# Side-chain swaps in a minibinder for an Alloprevotella DUF4476 protein

Target, a DUF4476 domain-containing protein from Alloprevotella (possibly a single domain of it): MKKILFALMMLIPMEMMAQEIGKNTQDTIQAVTNTFDYVCETPAVVFYINPVLANSDKNPYTIWEKRVLTKTAEGQQEALRIAKLCPDLKVEGMTHYYVKQLFDVKKNRTKALAFYFFKDDTELGDKRFSAEAGWYDVQPETVTAMEMDFVKRAMGVE

Starting minibinder, 86 residues: MKKENIIDKVQIELLQYSASNYLRNIEEDPDIVRFLGKVWLAVKDDPELRETVKKLLKVFYEDYSDEEIEALLEKFAEVYLKEEEQ

This is the structural model for those sequences.
């Protein structure tokens, strides 16, 4: 095999991995999270969570959330709000997004690790992961509070 | 906190807050208040960053004037500084 072809083969796996992660991030998320269970909804967003832990058996648990924008004026307004927060993100036609989170069931707090935005099967923009969020104590009467209760029941913790 | 990372971090923190706290105002979440207060102290003397942070917060306070947004951020900064004393 010629040196040029060998170097190209060494680059192809790395480049293909990076492109495949970008193109197939939704498939990768679904491969580590077999199901998404309904939690609740607002007029703008339907919330699902994966109760099965990916790659972690201990607190704080890695939990995937799926947020599906409703096909309503409120869902459209939520997409516009995200676009205003992230103007470099092409959110036109966004259907849903995923949030990778840590759930600390002992200290009752969460931390977002990554956001992944989609129009159907097409990932939109960059992953928002140049910096991670801080810890947020779970506030009462929020979606996060309902999700924390779900995680606690799934893990058999109070 | 580096200037080029500050806006990204504000965006991520506001995204984390956003839909999950649909029925709550930002002012009711101590963690986002403390974070925004720290940000304001870091950016208020930089005209470009200052205006960008105000614009991002205004996404949640669309009816507020610029002066009202600045007053809110000053209030958040007071909360942050008080907690740093303890």
């Amino acid at each position: 095999m010629k040196k040029i072809l060998f170097a190209l083969m060494m680059l192809i796996p790395m480049e293909m991995m990076a492109q495949e992660i970008g193109k197939n991030t939704q498939d990768t998320i679904q491969a580590v999270t077999n199901t998404f269970d309904y939690v609740c909804e607002t007029p703008a967003v339907v919330f699902y969570i994966n109760p099965v832990l990916a790659n972690s058996d201990k607190n704080p648990y890695t939990i995937w959330e799926k947020r599906v924008l409703t096909k309503t004026a409120e869902g459209q307004q939520e997409a516009l709000r995200i676009a205003k927060l992230c103007p470099d993100l092409k959110v036109e036609g966004m259907t849903h997004y995923y949030v990778k989170q840590l759930f600390d069931v002992k200290k009752n707090r969460t931390k977002a690790l990554a956001f992944y935005f989609f129009k159907d099967d097409t990932e939109l923009g960059d992953k928002r992961f140049s910096a991670e969020a801080g810890w947020y104590d779970v506030q009462p009467e929020t979606v996060t509070a309902m999700e924390m209760d779900f995680v606690k029941r799934a893990m058999g913790v109070e | 906190m580096k200037k080029e990372n500050i806006i990204d971090k504000v965006q991520i923190e506001l995204l984390q807050y956003s839909a999950s706290n649909y029925l709550r105002n930002i002012e009711e979440d101590p963690d986002i208040v403390r974070f925004l207060g720290k940000v304001w102290l870091a950016v208020k003397d930089d005209p470009e960053l200052r205006e960008t942070v105000k614009k991002l917060l205004k996404v949640f306070y669309e009816d507020y004037s610029d002066e009202e947004i600045e007053a809110l951020l000053e209030k958040f900064a007071e909360v942050y500084l008080k907690e740093e004393e303890q």

The site combines target strands carrying Phe47, Arg67, Ala112 and Phe115, a helix carrying Arg81, Lys84 and Leu85, and a long loop that includes Glu132, Tyr136 and Asp137. The binder lays its first helix across this surface. Its second helix meets the long loop, and its third rests against the target's helix.

All structures and binding effects here are model predictions, not experimental findings. Each design is built on and compared with the best so far, called the working design. Swapped residues always belong to the binder.

## Design 1: isoleucine 32 to leucine, phenylalanine 60 to glutamate

Taken together, these swaps are predicted to leave binding about as tight as in the starting design. Leu32, in the second helix, touches target Tyr136 as isoleucine does. In the third helix, Phe60 lies against target Arg81 and Leu85, whereas Glu60 forms a salt bridge with Arg81. The charge pair may offset the lost packing. Neither swap is kept.

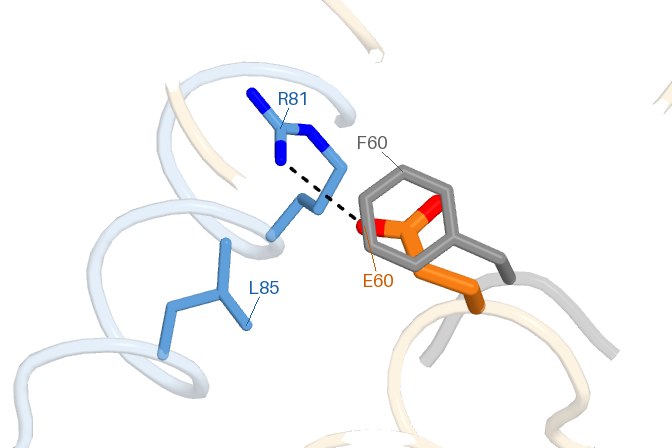
Phenylalanine 60 to glutamate beside target Arg81 and Leu85, with the old side chain gray, the new one orange and target residues blue. In every panel, a dashed line is a polar contact in that particular model; the description keeps to bonds found in a majority of the models.

## Design 2: glutamine 16 to alanine, alanine 19 to glycine

In the model, this pair seems to do little. Both swaps trim the first helix. Ala16 gives up glutamine's hydrogen bond to the backbone of target Ala112 and its packing with Ala112 and Tyr136. Gly19 only grazes target Phe47 and Arg67, where alanine sits snugly. The contacts do not explain why these losses are tolerated. The working design stands.

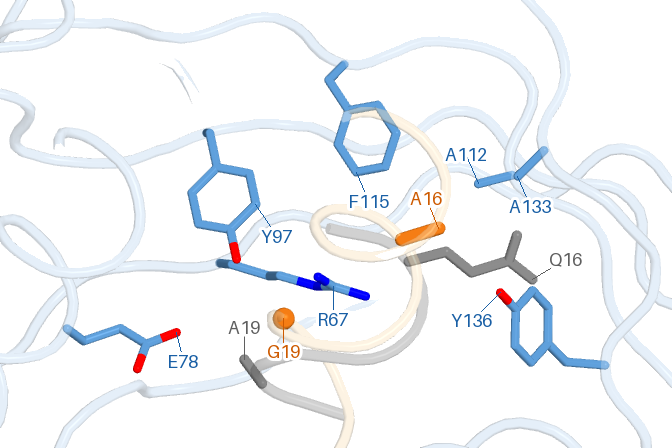
Glutamine 16 to alanine and alanine 19 to glycine, with target residues including Arg67, Ala112 and Phe115.

## Design 3: arginine 24 to aspartate

All told, this variant is expected to bind much as the working design does. From the loop after the first helix, Arg24 hydrogen-bonds to the backbone of target Pro140. The shorter, negative aspartate makes no lasting contact. Binder Tyr22 meanwhile trades target Pro43 for Thr142, so the loop may be adjusting. Arginine stays.

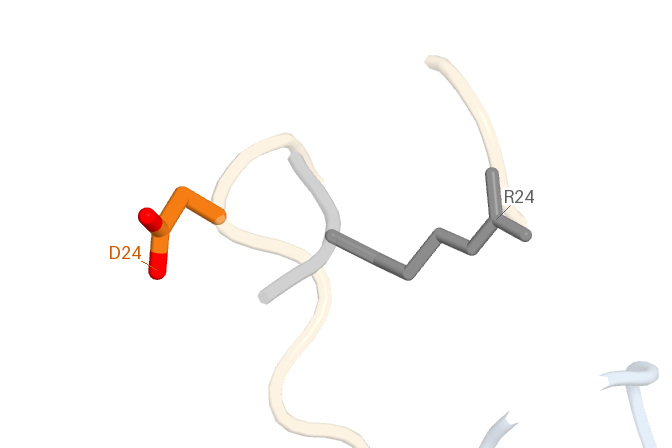
Arginine 24 to aspartate, with the old binder laid onto the new pose and no target residue close enough to draw.

## Design 4: aspartate 29 to asparagine

The computed result for binding is parity with the working design. This loop residue leans on target Tyr136 in either form. Asparagine keeps aspartate's shape without its charge, which suggests the charge matters little in this setting. The swap is not kept.

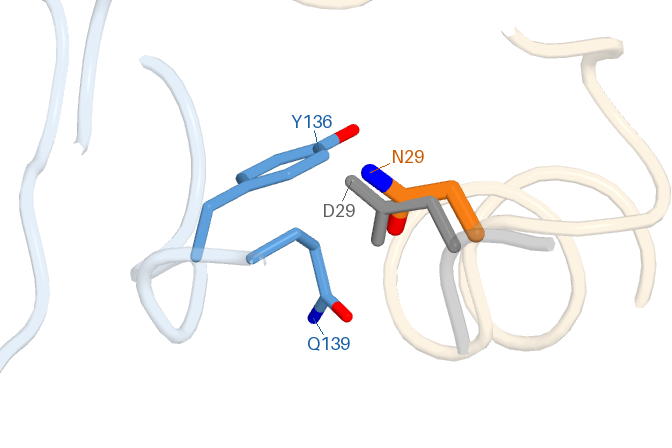
Aspartate 29 to asparagine near target Tyr136 and Gln139.

## Design 5: alanine 19 to glycine

Taken alone, this swap is predicted to give about the same binding. Removing the methyl group loses the packing against target Phe47 and Arg67, and binder Ser20 drops its hydrogen bond to Arg67. As in design 2, the methyl appears dispensable, but nothing favors removing it, and alanine remains.

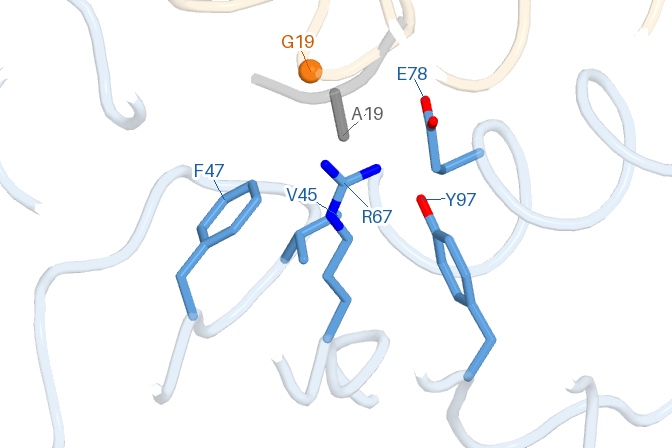
Alanine 19 to glycine among target residues including Phe47, Arg67 and Tyr97.

## Design 6: isoleucine 12 to lysine, glutamate 13 to isoleucine

These swaps seem to hurt modelled binding badly. In the first helix, Ile12 nestles against target Phe115, Arg128, Ala131 and Ala133, while Lys12 finds no stable partner. Glu13 hydrogen-bonds to target Tyr136 and the Gly134 backbone, which isoleucine's side chain cannot do. The whole binder shifts. A charge facing a largely nonpolar patch and the missing hydrogen bonds are both plausible causes. Both swaps are dropped.

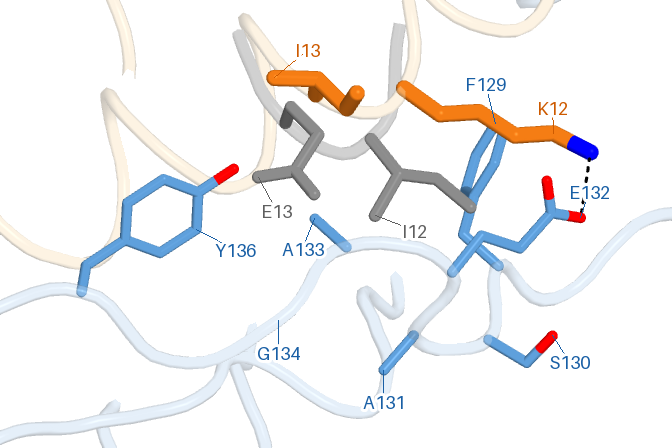
Isoleucine 12 to lysine and glutamate 13 to isoleucine beside target loop residues Phe129 through Gly134 and Tyr136.

## Design 7: isoleucine 12 to phenylalanine, glutamine 16 to methionine

All told, predicted binding is about unchanged. Phe12 keeps isoleucine's contacts with target Phe115 and Ala133 and also reaches Ala112, Leu113 and Phe129. Met16 loses glutamine's hydrogen bond but packs against target Gln101, Ala112 and Phe115. The patch apparently has room for a larger hydrophobic group without rewarding it. The working design is unchanged.

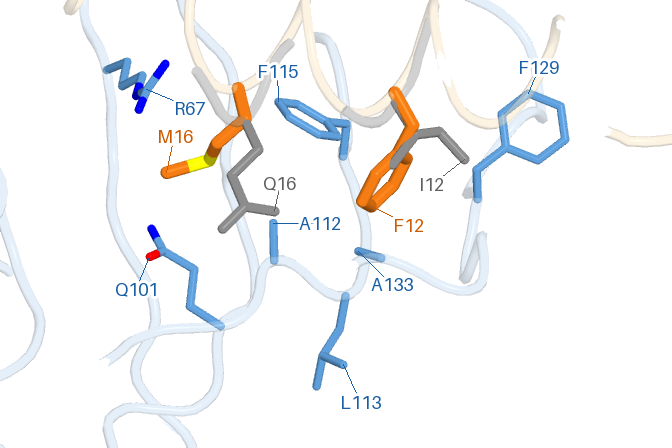
Isoleucine 12 to phenylalanine and glutamine 16 to methionine, with target residues including Gln101, Ala112, Phe115 and Phe129.

## Design 8: leucine 14 to tyrosine, glutamate 28 to arginine

The computed result is a large loss relative to the working design. Leu14, in the first helix, touches target Leu85, while Glu28 sits in a loop without a regular target partner. The variant cannot be placed reliably on the target, so its contacts are unknown. The bulkier tyrosine may fit poorly, although the charge reversal at 28 could also contribute. Neither swap is kept.

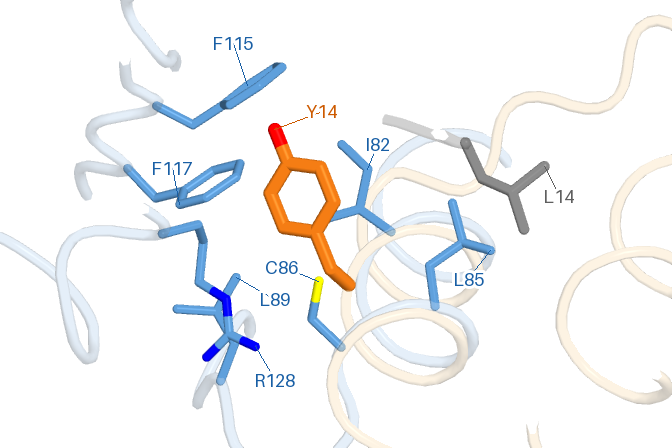
Leucine 14 to tyrosine, with the variant laid onto the earlier design's pose near target residues including Ile82, Leu85 and Phe115.

## Design 9: aspartate 31 to glutamate, phenylalanine 60 to leucine

Taken together, these swaps may well loosen binding, according to the model. Asp31, in the second helix, touches target Tyr136 and hydrogen-bonds to the Asp137 backbone, despite lying near that residue's negative charge. Glu31 keeps the like-charge pairing and loses the hydrogen bond. Leu60 reaches target Arg81 but, unlike phenylalanine, misses Leu85 and, unlike design 1's glutamate, offers no salt bridge. Either swap could be responsible, and both are dropped.

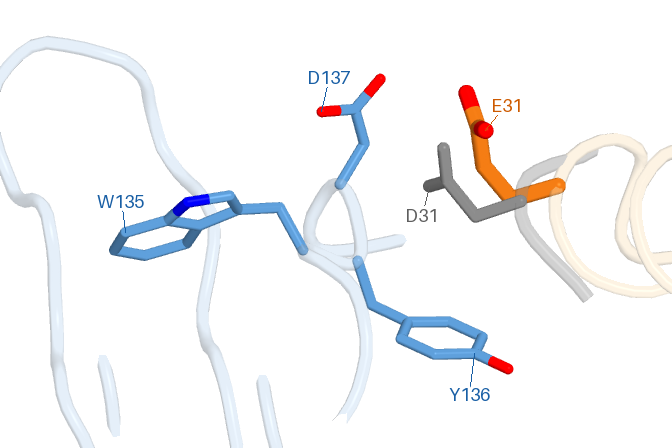
Aspartate 31 to glutamate beside target Trp135, Tyr136 and Asp137.

## Design 10: tyrosine 22 to isoleucine

This swap seems to hurt predicted binding. Tyr22, in the loop after the first helix, lies against target Thr42 and Pro43, while isoleucine only brushes Thr42. Aromatic rings pack well against proline, and a short, branched side chain probably cannot cover the same surface. Tyrosine stays.

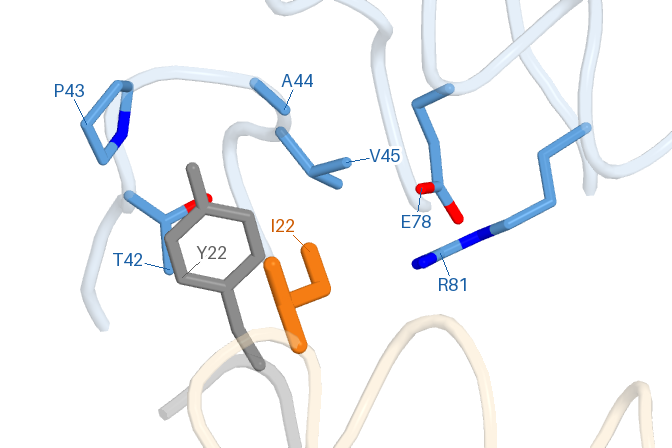
Tyrosine 22 to isoleucine near target residues including Thr42, Pro43 and Ala44.

## Design 11: lysine 9 to alanine, aspartate 31 to serine

All told, this variant is predicted to bind more strongly. In the first helix, Lys9 hydrogen-bonds to the backbone of target Glu132. Ala9 instead packs against Glu132 and makes a backbone hydrogen bond to Ser130, and binder Asn5 joins it at both residues. Ser31 preserves the contact with target Tyr136 and the hydrogen bond to the Asp137 backbone, without the negative charge.

A closer fit and relief of repulsion may both contribute, and their shares cannot be separated. This becomes the working design.

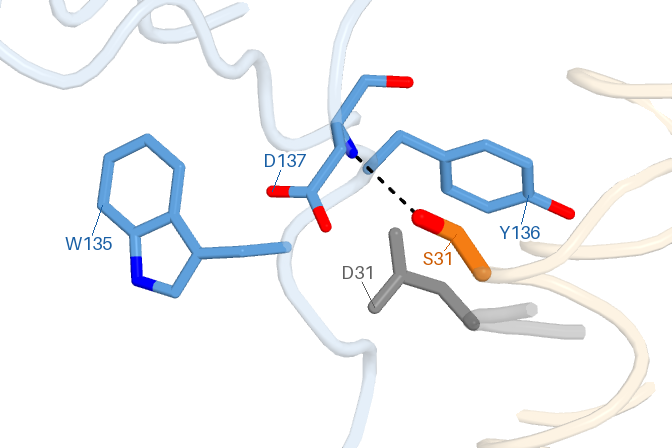
Aspartate 31 to serine next to target Trp135, Tyr136 and Asp137.

## Design 12: tyrosine 17 to tryptophan

The computed result is a gain over the working design. Tyr17, in the first helix, has no consistent target contact, but the larger tryptophan ring reaches target Tyr136. The backbones of binder Leu15 and Gln16 also gain hydrogen bonds to target Arg67, while Ala9 loses its bond to Ser130. The benefit may come from how the helix settles as well as from the aromatic contact. Trp17 joins Ala9 and Ser31 in the working design.

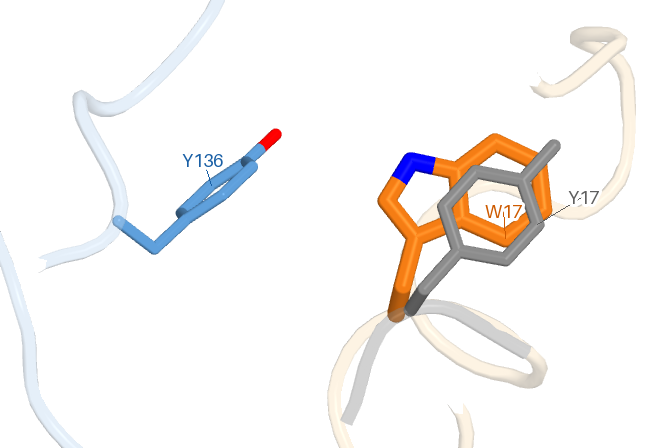
Tyrosine 17 to tryptophan beside target Tyr136.

## Design 13: glutamate 13 to glutamine, leucine 14 to arginine

Taken together, these swaps are predicted to weaken binding sharply. In the working design, Glu13 hydrogen-bonds to the backbone of target Gly134 and Leu14 touches target Leu85. The variant has no dependable placement, so new contacts cannot be read. Glutamine removes a charge that accepts hydrogen bonds well, and arginine puts one at a hydrophobic contact. With designs 6 and 8, this casts suspicion on both positions without isolating either. Both swaps are dropped.

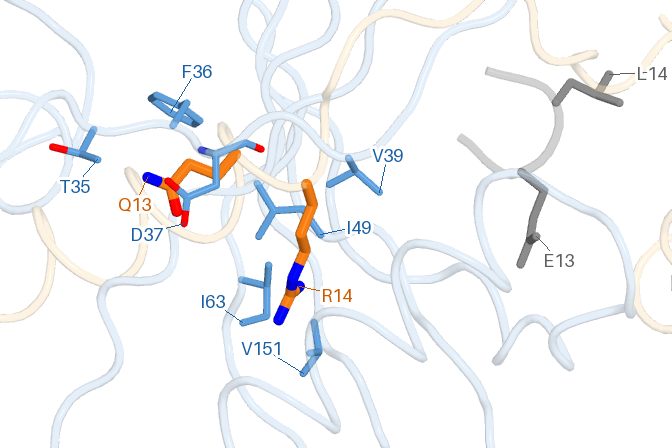
Leucine 14 to arginine and glutamate 13 to glutamine, with the variant laid onto the earlier design's pose and target residues including Phe36, Val39 and Ile49 drawn.

## Design 14: serine 20 to glycine, aspartate 29 to asparagine

In the model, this pair seems to hurt. At the end of the first helix, Gly20 keeps the backbone hydrogen bond with target Val143 but loses serine's bond to Arg67. Binder Gln16 loses its backbone bond to Arg67 too. Asn29 matches aspartate's contacts with target Tyr136 and Gln139. The visible losses center on Arg67, though that does not establish the cause. Neither swap is kept.

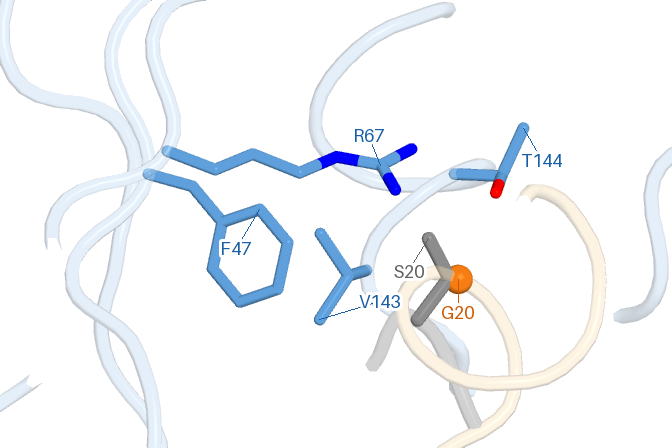
Serine 20 to glycine near target Phe47, Arg67, Val143 and Thr144.

## Design 15: arginine 24 to aspartate

All told, this variant is predicted to bind more weakly than the working design. As in design 3, aspartate forfeits the hydrogen bond to the backbone of target Pro140. This time the binder also loses the Trp17 contact with target Tyr136 and the backbone bonds from Leu15 and Gln16 to target Arg67. Arg24 may help hold the arrangement that arrives with Trp17, which could explain why the swap is neutral earlier. Arginine stays.

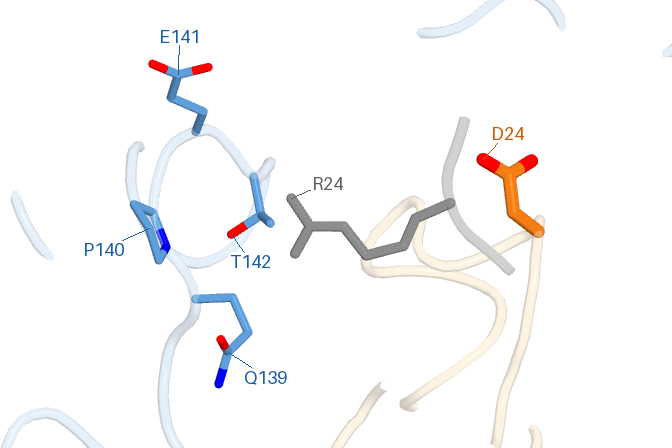
Arginine 24 to aspartate beside target Gln139, Pro140, Glu141 and Thr142.

## Design 16: serine 20 to glycine

The computed result is parity with the working design. Gly20 again retains the backbone bond with target Val143, while the bonds from binder positions 15, 16 and 20 to target Arg67 disappear. Binder Asn21 gains a hydrogen bond to target Tyr136, perhaps compensating. Losing the Arg67 bonds is therefore not enough to explain design 14, whose deficit may need both swaps together. Serine stays.

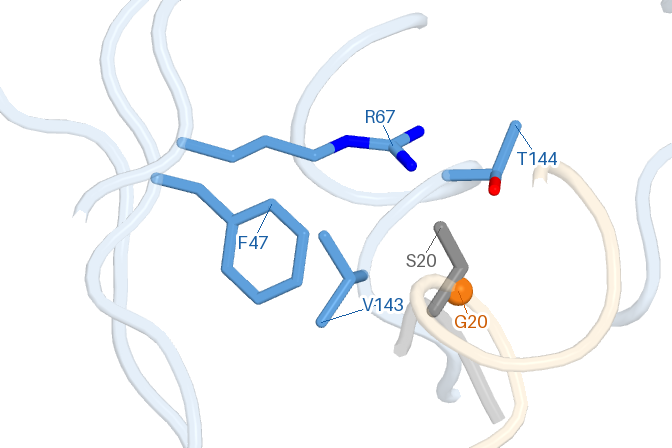
Serine 20 to glycine with target Phe47, Arg67, Val143 and Thr144.

## Design 17: isoleucine 32 to leucine

Taken alone, this swap may well leave modelled binding as it is. Ile32 no longer touches the target consistently in the working design. Leucine reaches target Tyr136, but binder Asp29 loses its hydrogen bond to that residue and its contact with Gln139. Contacts around this loop appear to be redistributed with no net benefit. Isoleucine stays.

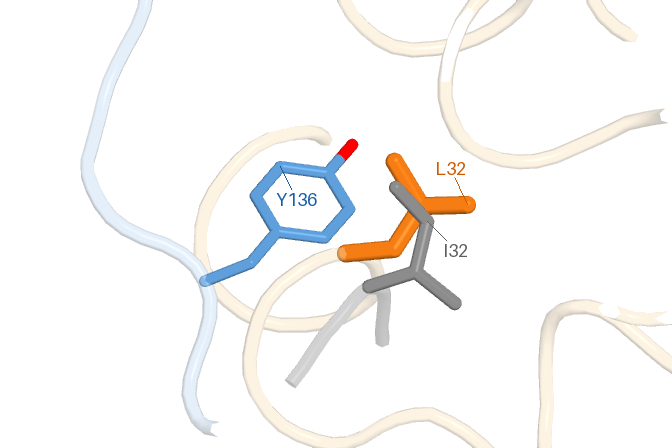
Isoleucine 32 to leucine beside target Tyr136.

## Design 18: asparagine 5 to threonine, alanine 9 to glycine

These swaps seem to do little to predicted binding. Early in the first helix, Thr5 touches target Glu132 as asparagine does, while Gly9 loses alanine's packing there and only skims the loop. Binder Trp17 parts from target Tyr136 as Ile32 meets it, so that particular aromatic contact appears replaceable. Neither swap is kept.

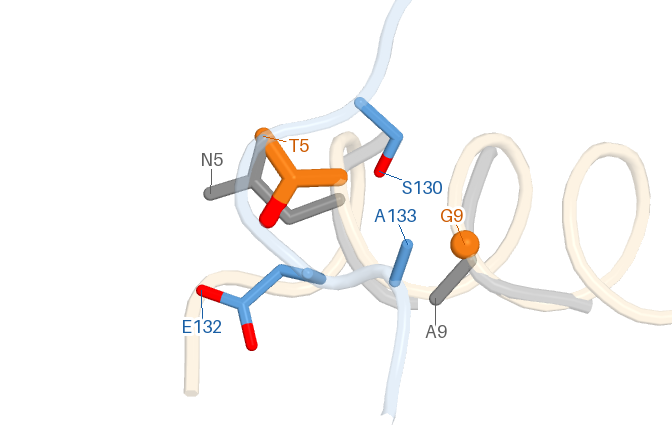
Asparagine 5 to threonine and alanine 9 to glycine beside target Ser130, Glu132 and Ala133.

## The resulting binder

The best design overall is design 12: MKKENIIDAVQIELLQWSASNYLRNIEEDPSIVRFLGKVWLAVKDDPELRETVKKLLKVFYEDYSDEEIEALLEKFAEVYLKEEEQ

It carries lysine 9 to alanine, tyrosine 17 to tryptophan and aspartate 31 to serine. It is predicted to bind more strongly than the starting design, with a confidently modelled interface.

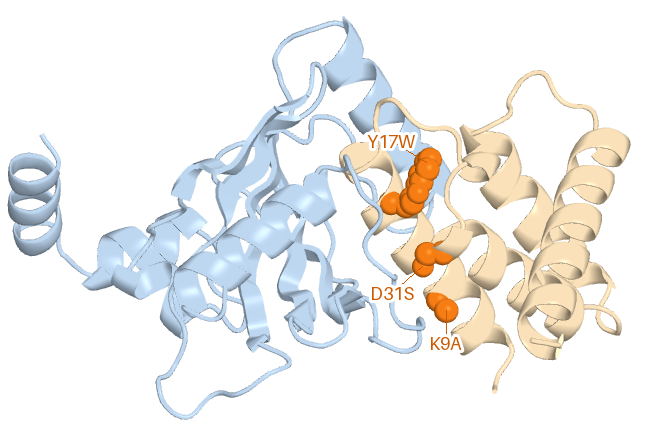
The whole final complex, with the target pale blue, the binder pale orange and side chains that differ from the start as orange spheres.

## What this target wants from a binder

The predictions favor a first helix with a hydrophobic face. Binder position 12 suits isoleucine or phenylalanine against target Phe115, and Leu14 and Leu15 meet target Leu85. Glu13 adds a hydrogen bond to the target's long loop. Binder Leu56, Val59 and Phe60 cover the target's helix, with Glu62 pairing with its Lys84, though of these only position 60 is tested.

The clearest single-swap preferences are tryptophan at binder position 17, tyrosine at 22 against target Thr42 and Pro43, and, in the improved binder, arginine at 24 reaching target Pro140. A small residue at 9 together with neutral serine at 31 is also favored. Binder positions 5, 16, 19 and 32 tolerate the swaps tried.

The predictions argue against lysine at 12, replacing Glu13 or Leu14, and an acidic residue at 31 beside target Asp137, although all of that evidence comes from paired swaps. They also caution against combining glycine at 20 with asparagine at 29, even though each looks neutral when tried separately.